# A nanobody interface with a LytTR family protein

The target was a LytTR family DNA-binding domain-containing protein from Pseudomonas.

Target sequence: MQILVIKAEEHYVRITTSRGEELVLYRFSNALADVAEEDGSRVHRSYWVRRCAVVSRRTHGKNMELLMSNGVVVPVSRCYHELVNKMVRVQG

Starting nanobody, numbered sequentially rather than by an antibody scheme: EVQLVESGGGVVQPGGSLRLSCVASRISFIPEPMAWYRQTPGNQRDWLATIADDGNQYYADSVKGRFTVSRDNAKNTVYLQMNSLRPEDTALYYCRDLRGKYWGQGTLVTVSS

Nothing was tested at the bench, and all structures and effects on binding are computed predictions.

## CDR2 and CDR3 around the target's Val55 and Leu67

The A52M mutant showed a predicted loss of affinity. Ala52, in the binder's CDR2, had only grazed the target's Val55, and with methionine there the complex could not be modelled reliably. The long side chain may have lacked room.

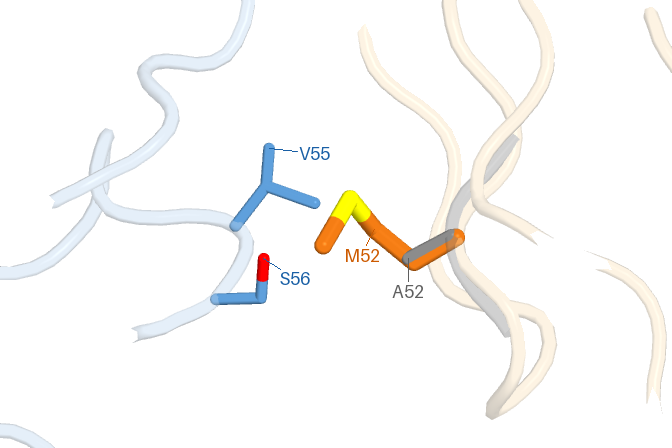
A52M laid onto the earlier pose near the target's Val55 and Ser56, with the old side chain in gray, the new one in orange and target residues in blue. Each close-up shows one of several predicted models, with close polar atoms joined by dashes; the discussion ignores those that don't recur across predictions.

L98R/R99Y, in CDR3, was likely a setback. The binder's Leu98 had rested on the target's Leu67 and Gly71, while its Arg99 hydrogen-bonded to the target's Ser56 and lay against Arg58. No dependable pose emerged. A charge on that nonpolar patch could be costly, but the two substitutions were not separated.

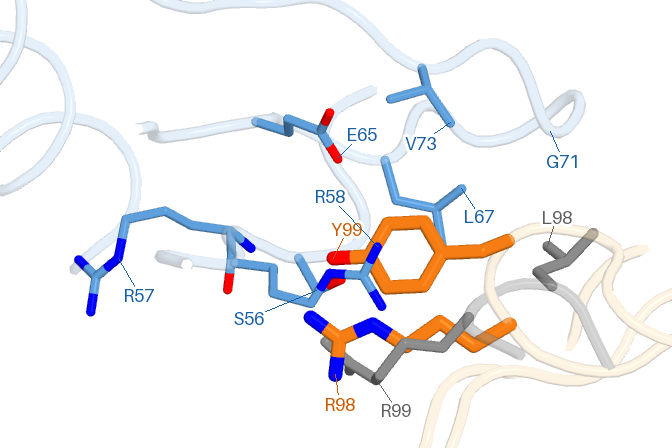
L98R/R99Y laid onto the earlier pose, with the target's Ser56, Arg58, Leu67 and Gly71.

In the model, T50N/Y58I/L98N seemed unfavorable to binding. In CDR2, Thr50 had hydrogen-bonded to the backbone of the target's Ser69, and Tyr58 had covered the target's Val55 and Ser69. Both were replaced along with the nonpolar Leu98, and the mutant's placement was too uncertain to show which change mattered.

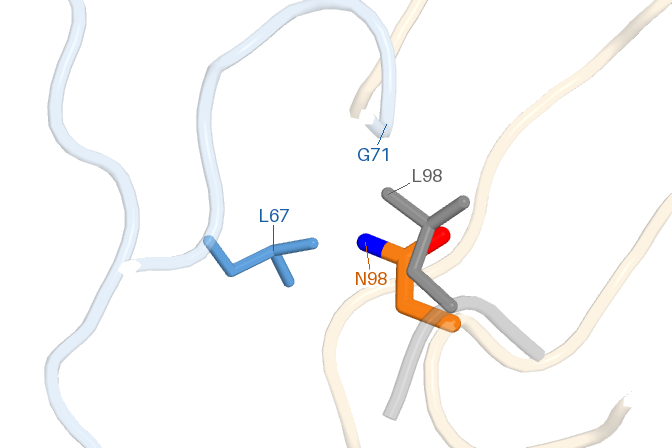
L98N laid onto the earlier pose beside the target's Leu67 and Gly71.

## CDR1 and the neighboring loops along the target's strands

The P33V mutant was expected to bind much more tightly than the starting design, and it became the running best. Valine at this CDR1 position touched the same target residues as proline had, Val55 and Leu67. The new contacts arose elsewhere: the binder's Glu32 formed a salt bridge with the target's Arg58, Asp46 met the target's Arg19, and Thr50 settled against the target's Ser69. Removing the proline ring may have let the loop adjust while keeping a compact hydrophobic group in place.

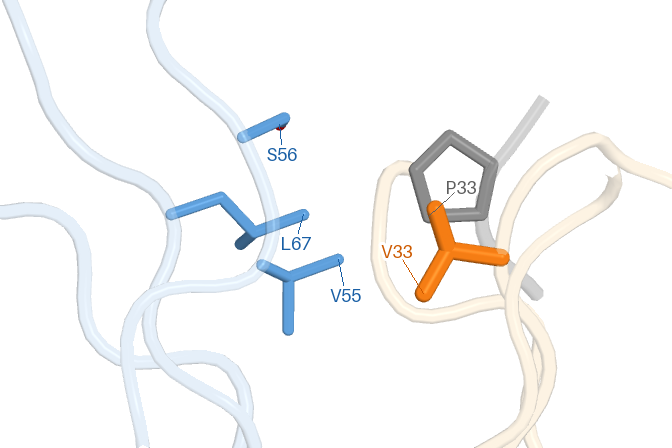
P33V with the target's Val55, Ser56 and Leu67.

Y58I brought a large predicted drop in affinity. The binder's tyrosine had by now spread over the target's Cys52, Val54, Val55 and Ser69, whereas isoleucine reached Ala53, Val55 and Ser69 in a shifted pose. The binder's Asp54 and Asn56 found new hydrogen bonds, but Val33 left the target's Val55 and Tyr37 lost its bond to the backbone of the target's Asn70. A broad ring probably seated the binder better than a branched chain.

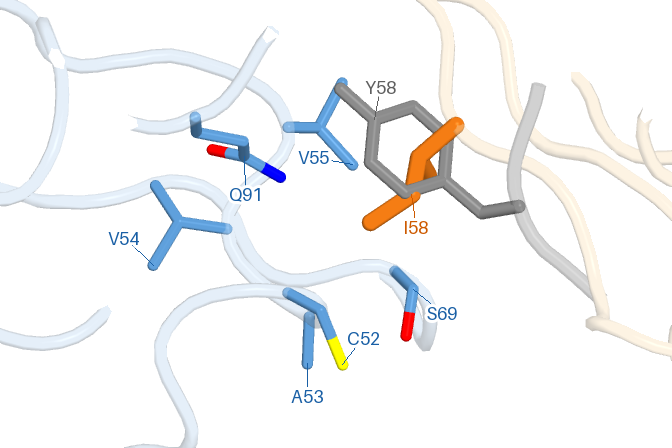
Y58I with the target's Cys52, Ala53, Val54, Val55 and Ser69.

G100R was likely a wash and was not retained. Neither residue at this CDR3 position made lasting contact with the target. The binder's Leu98 regained a contact with the target's Leu67, without evident benefit.

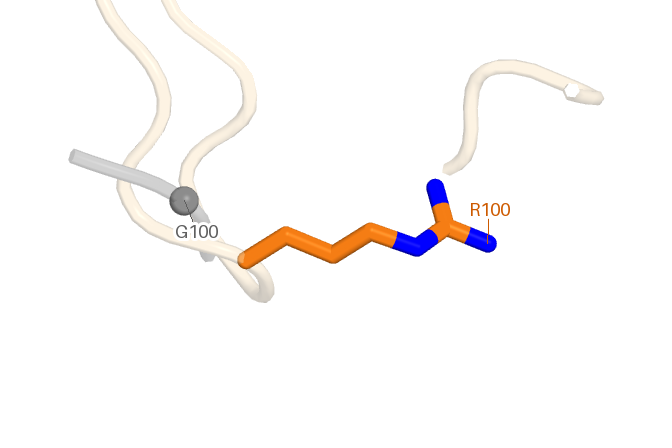
G100R, with no target residue close enough to be drawn.

V33H/T50G/L98P, placed in the running best, seemed strongly unfavorable to predicted binding. It put a polar ring against the target's Val55 and Leu67, removed the threonine that bonded to the target's Ser69, and replaced the leucine over the target's Gly71 with a rigid proline. No reliable pose remained, and any of these changes could have been responsible.

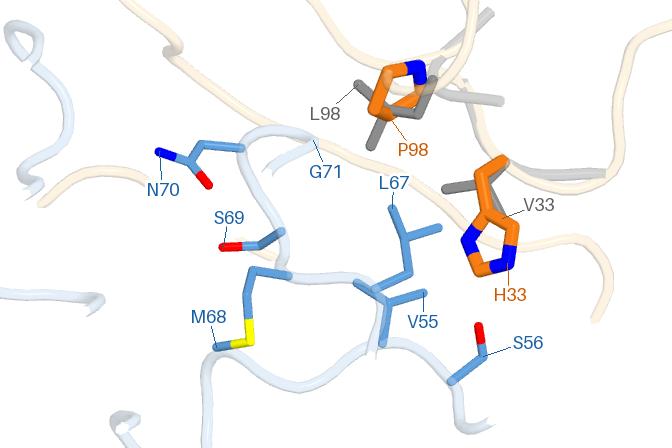
V33H and L98P laid onto the earlier pose, with the target's Val55, Leu67, Ser69 and Gly71.

The Y58W/R99W mutant was predicted to bind more tightly than the running best and replaced it. The binder's Trp58 still covered the target's Val55 and Ser69 and added a hydrogen bond to the backbone of Cys52. Its Arg99 had sat close to the like charge of the target's Arg58. Trp99 removed that pairing, kept the bond to the target's Ser56, and lay across Ser56, Arg57, Arg58, Glu65, Leu67 and Val73.

Nearby, the binder's Glu32 traded its salt bridge for a hydrogen bond to the target's Ser56. In the framework, Asp61 bonded to the target's Ser18, while Asp46 and Trp47 lost contact with the target's Arg19 and Leu4, respectively. Both indoles offered a wide surface and a hydrogen-bond donor, but the gain could be credited only to the pair.

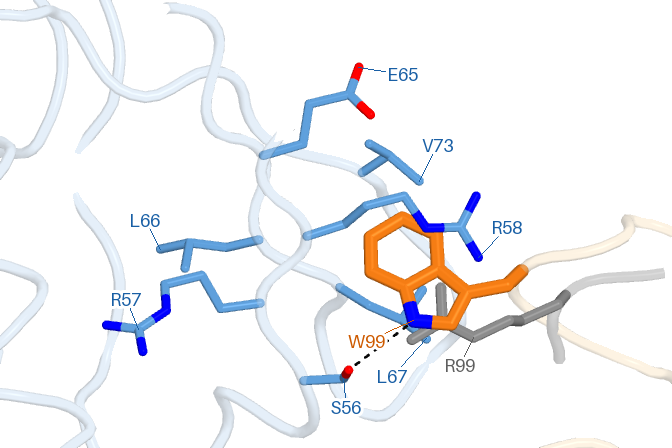
R99W with the target's Ser56, Arg57, Arg58, Glu65, Leu67 and Val73.

## The CDR2 loop and the patch around the target's Leu67

For D54G, predicted affinity was about level with the running best, which was kept. Neither aspartate nor glycine at this CDR2 position engaged the target steadily, so the charge was apparently dispensable.

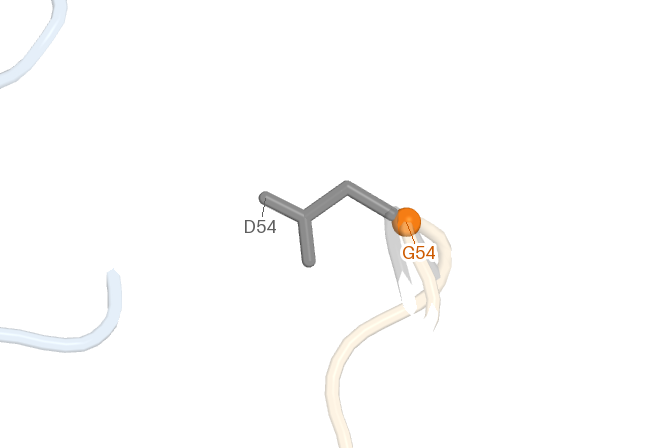
D54G, with no target residue near enough to appear.

L98I was likely a major setback. Isoleucine touched the target's Leu67 and Gly71 just as leucine had, but the binder's adjacent Trp99 lost its hold on the target's Arg57 and Glu65. Branching closer to the backbone may have disturbed the placement of that ring, so hydrophobicity alone did not appear sufficient.

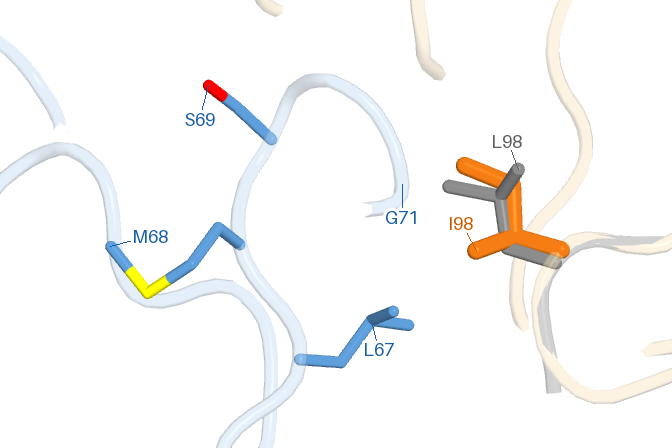
L98I with the target's Leu67, Met68, Ser69 and Gly71.

Modelling suggested that E32K/T50H/L98I was highly unfavorable to binding. It replaced the binder's hydrogen-bond partners for the target's Ser56 and Ser69, and yielded no trustworthy pose. Because L98I had been damaging alone, the result said little about the other substitutions.

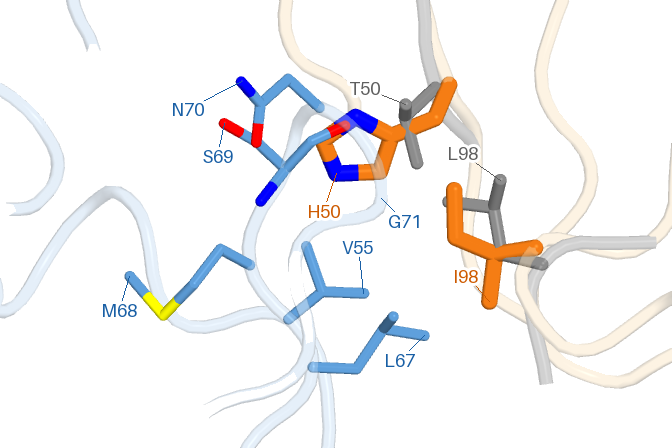
T50H and L98I laid onto the earlier pose, with the target's Val55, Leu67, Ser69 and Gly71.

The V33F/A52S/L98Q mutant was expected to bind far less tightly than the running best. It adopted a different pose, in which the binder's Phe33 and Gln98 both lay on the target's Val73, the glutamine also bonding to its backbone. Neither retained contact with the target's Leu67, and the binder's Ser52 found no steady partner. The new contacts evidently did not make up for the old.

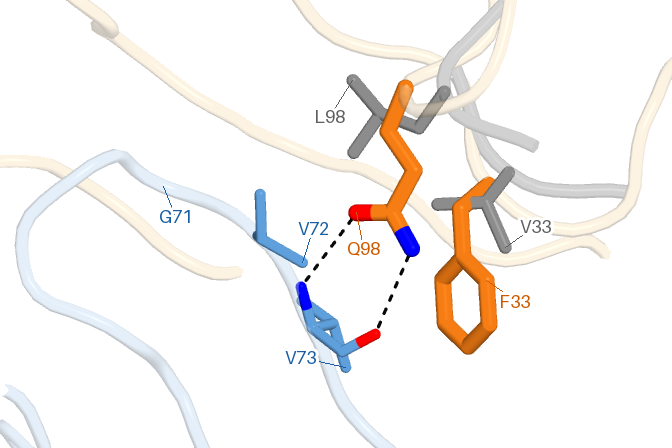
V33F and L98Q, with the old binder laid onto the new pose, near the target's Gly71, Val72 and Val73.

T50I/W58S/L98A gave a steep predicted loss of affinity, with no convincing pose. It removed the binder's hydroxyl near the target's Ser69, the indole bonded to the target's Cys52, and most of the side chain over the target's Leu67. Their separate costs could not be resolved.

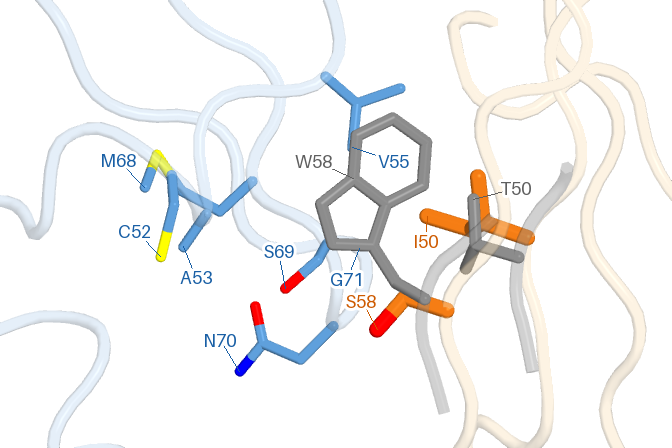
T50I and W58S with the target's Cys52, Val55, Ser69 and Asn70.

V33L was likely a severe setback. The binder's valine had fitted against the target's Val55 and Leu67, but leucine, only a methylene larger, could not be docked with confidence. Since proline had also been accommodated, the site seemed to require a compact residue.

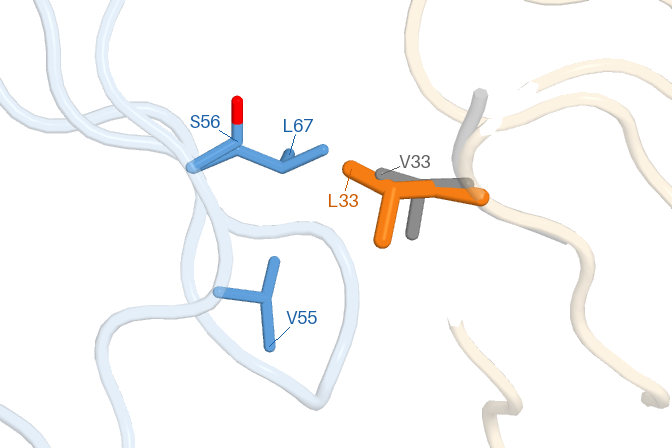
V33L with the target's Val55, Ser56 and Leu67.

## The rim and the strand around the target's Ser56

A52T/G100R appeared inconsequential for predicted binding and was not carried forward. The binder's Thr52 brushed the target's Val55 as lightly as alanine had, and Arg100 again had no stable partner. Position 52 thus seemed to tolerate a short side chain, in contrast to methionine.

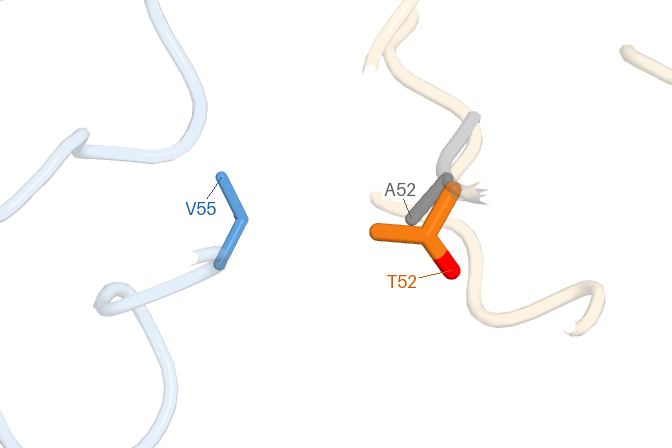
A52T beside the target's Val55.

The W99Y mutant was expected to bind much less tightly than the running best. Tyrosine preserved the hydrogen bond to the target's Ser56 and the packing on Arg58 and Leu67, but did not reach Arg57, Glu65 or Val73. The binder's Glu32 also lost its bond to the target's Ser56, and Asp61 loosened from the target's Ser18 and Arg19. This single substitution suggested that the breadth of the indole mattered.

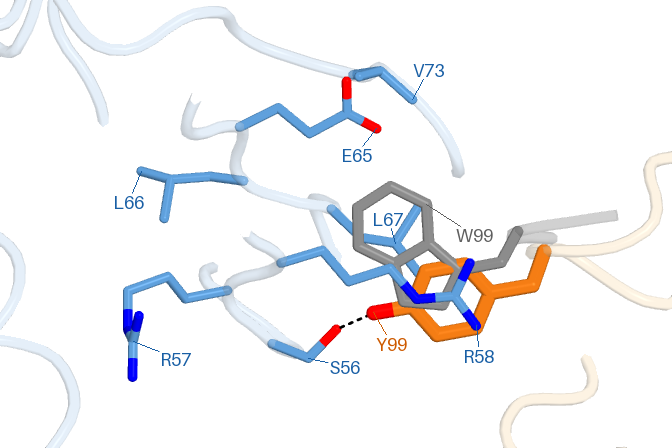
W99Y with the target's Ser56, Arg57, Arg58, Glu65, Leu67 and Val73.

I30P/A52T/K101N produced a predicted gain in affinity and became the running best. The binder's positions 30 in CDR1 and 101 in CDR3 had no steady target contact before or after, and Thr52 only skimmed the target's Val55. The contacts did not explain the gain, and no single substitution could be credited.

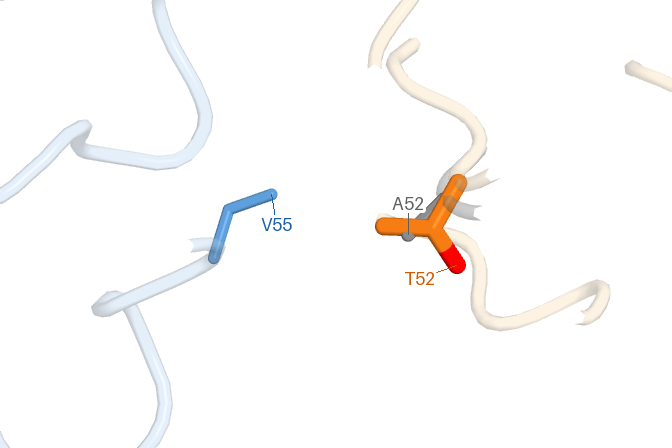
A52T, one substitution of this mutant, next to the target's Val55.

V33F/R96K was likely a large setback. The binder's Phe33 touched the target's Ser56 as well as Val55 and Leu67, while Lys96 in CDR3 lost arginine's faint contact with the target's Gly71. The binder's Glu32 and Trp58 lost their hydrogen bonds to the target's Ser56 and Cys52, respectively. Crowding at position 33 would agree with the leucine result, although R96K may have contributed.

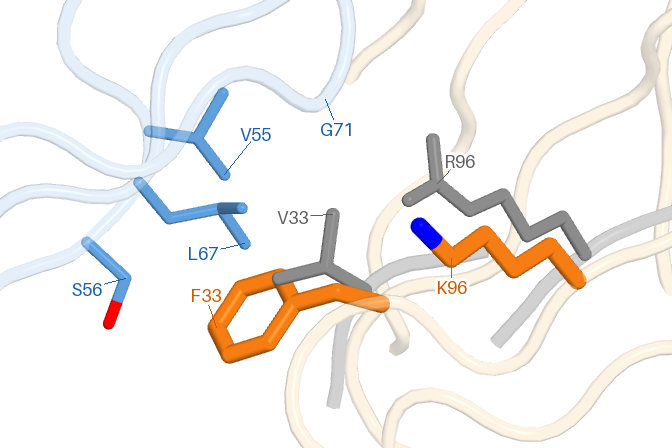
V33F/R96K with the target's Val55, Ser56, Leu67 and Gly71.

## The interface as a whole

The best design carried I30P/P33V/A52T/Y58W/R99W/K101N. Its interface was modelled with confidence, and it was predicted to bind far better than the starting nanobody.

Final sequence: EVQLVESGGGVVQPGGSLRLSCVASRISFPPEVMAWYRQTPGNQRDWLATITDDGNQWYADSVKGRFTVSRDNAKNTVYLQMNSLRPEDTALYYCRDLWGNYWGQGTLVTVSS

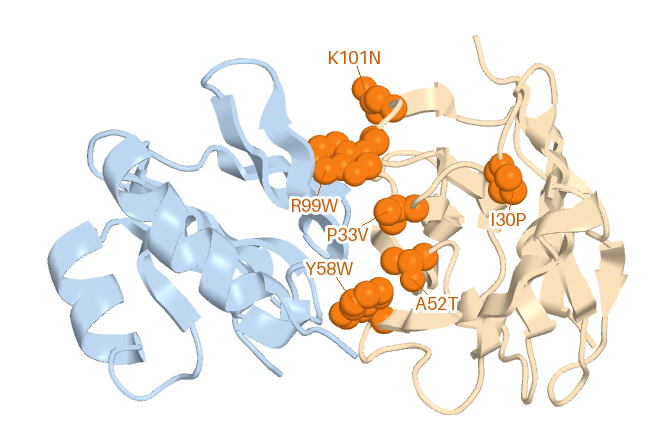
The final complex, with the target in pale blue, the binder in pale orange and side chains that differ from the start as orange spheres.

The predictions favored a binder that covered the target's Val55 and Leu67 with closely fitted nonpolar side chains: a compact valine at position 33 and leucine at 98. They favored a broad aromatic at 58, over the target's Val55 and Ser69, and tryptophan at 99, spanning the target's Ser56 to Arg58 and reaching Glu65 and Val73.

Hydrogen bonds surrounded this core, joining the binder's Glu32 to the target's Ser56, Trp47 and Thr50 to the backbone of Ser69, Tyr37 to that of Asn70, and Asp61 to Ser18. None of these binder residues was varied alone, so their individual worth remained uncertain. The binder's positions 54 and 100 tolerated the changes tried.

The predictions argued against larger residues at binder position 33, a long side chain at 52, loss of the ring at 58 and a smaller ring at 99. They also disfavored every mutant that replaced Leu98, even with its isomer isoleucine.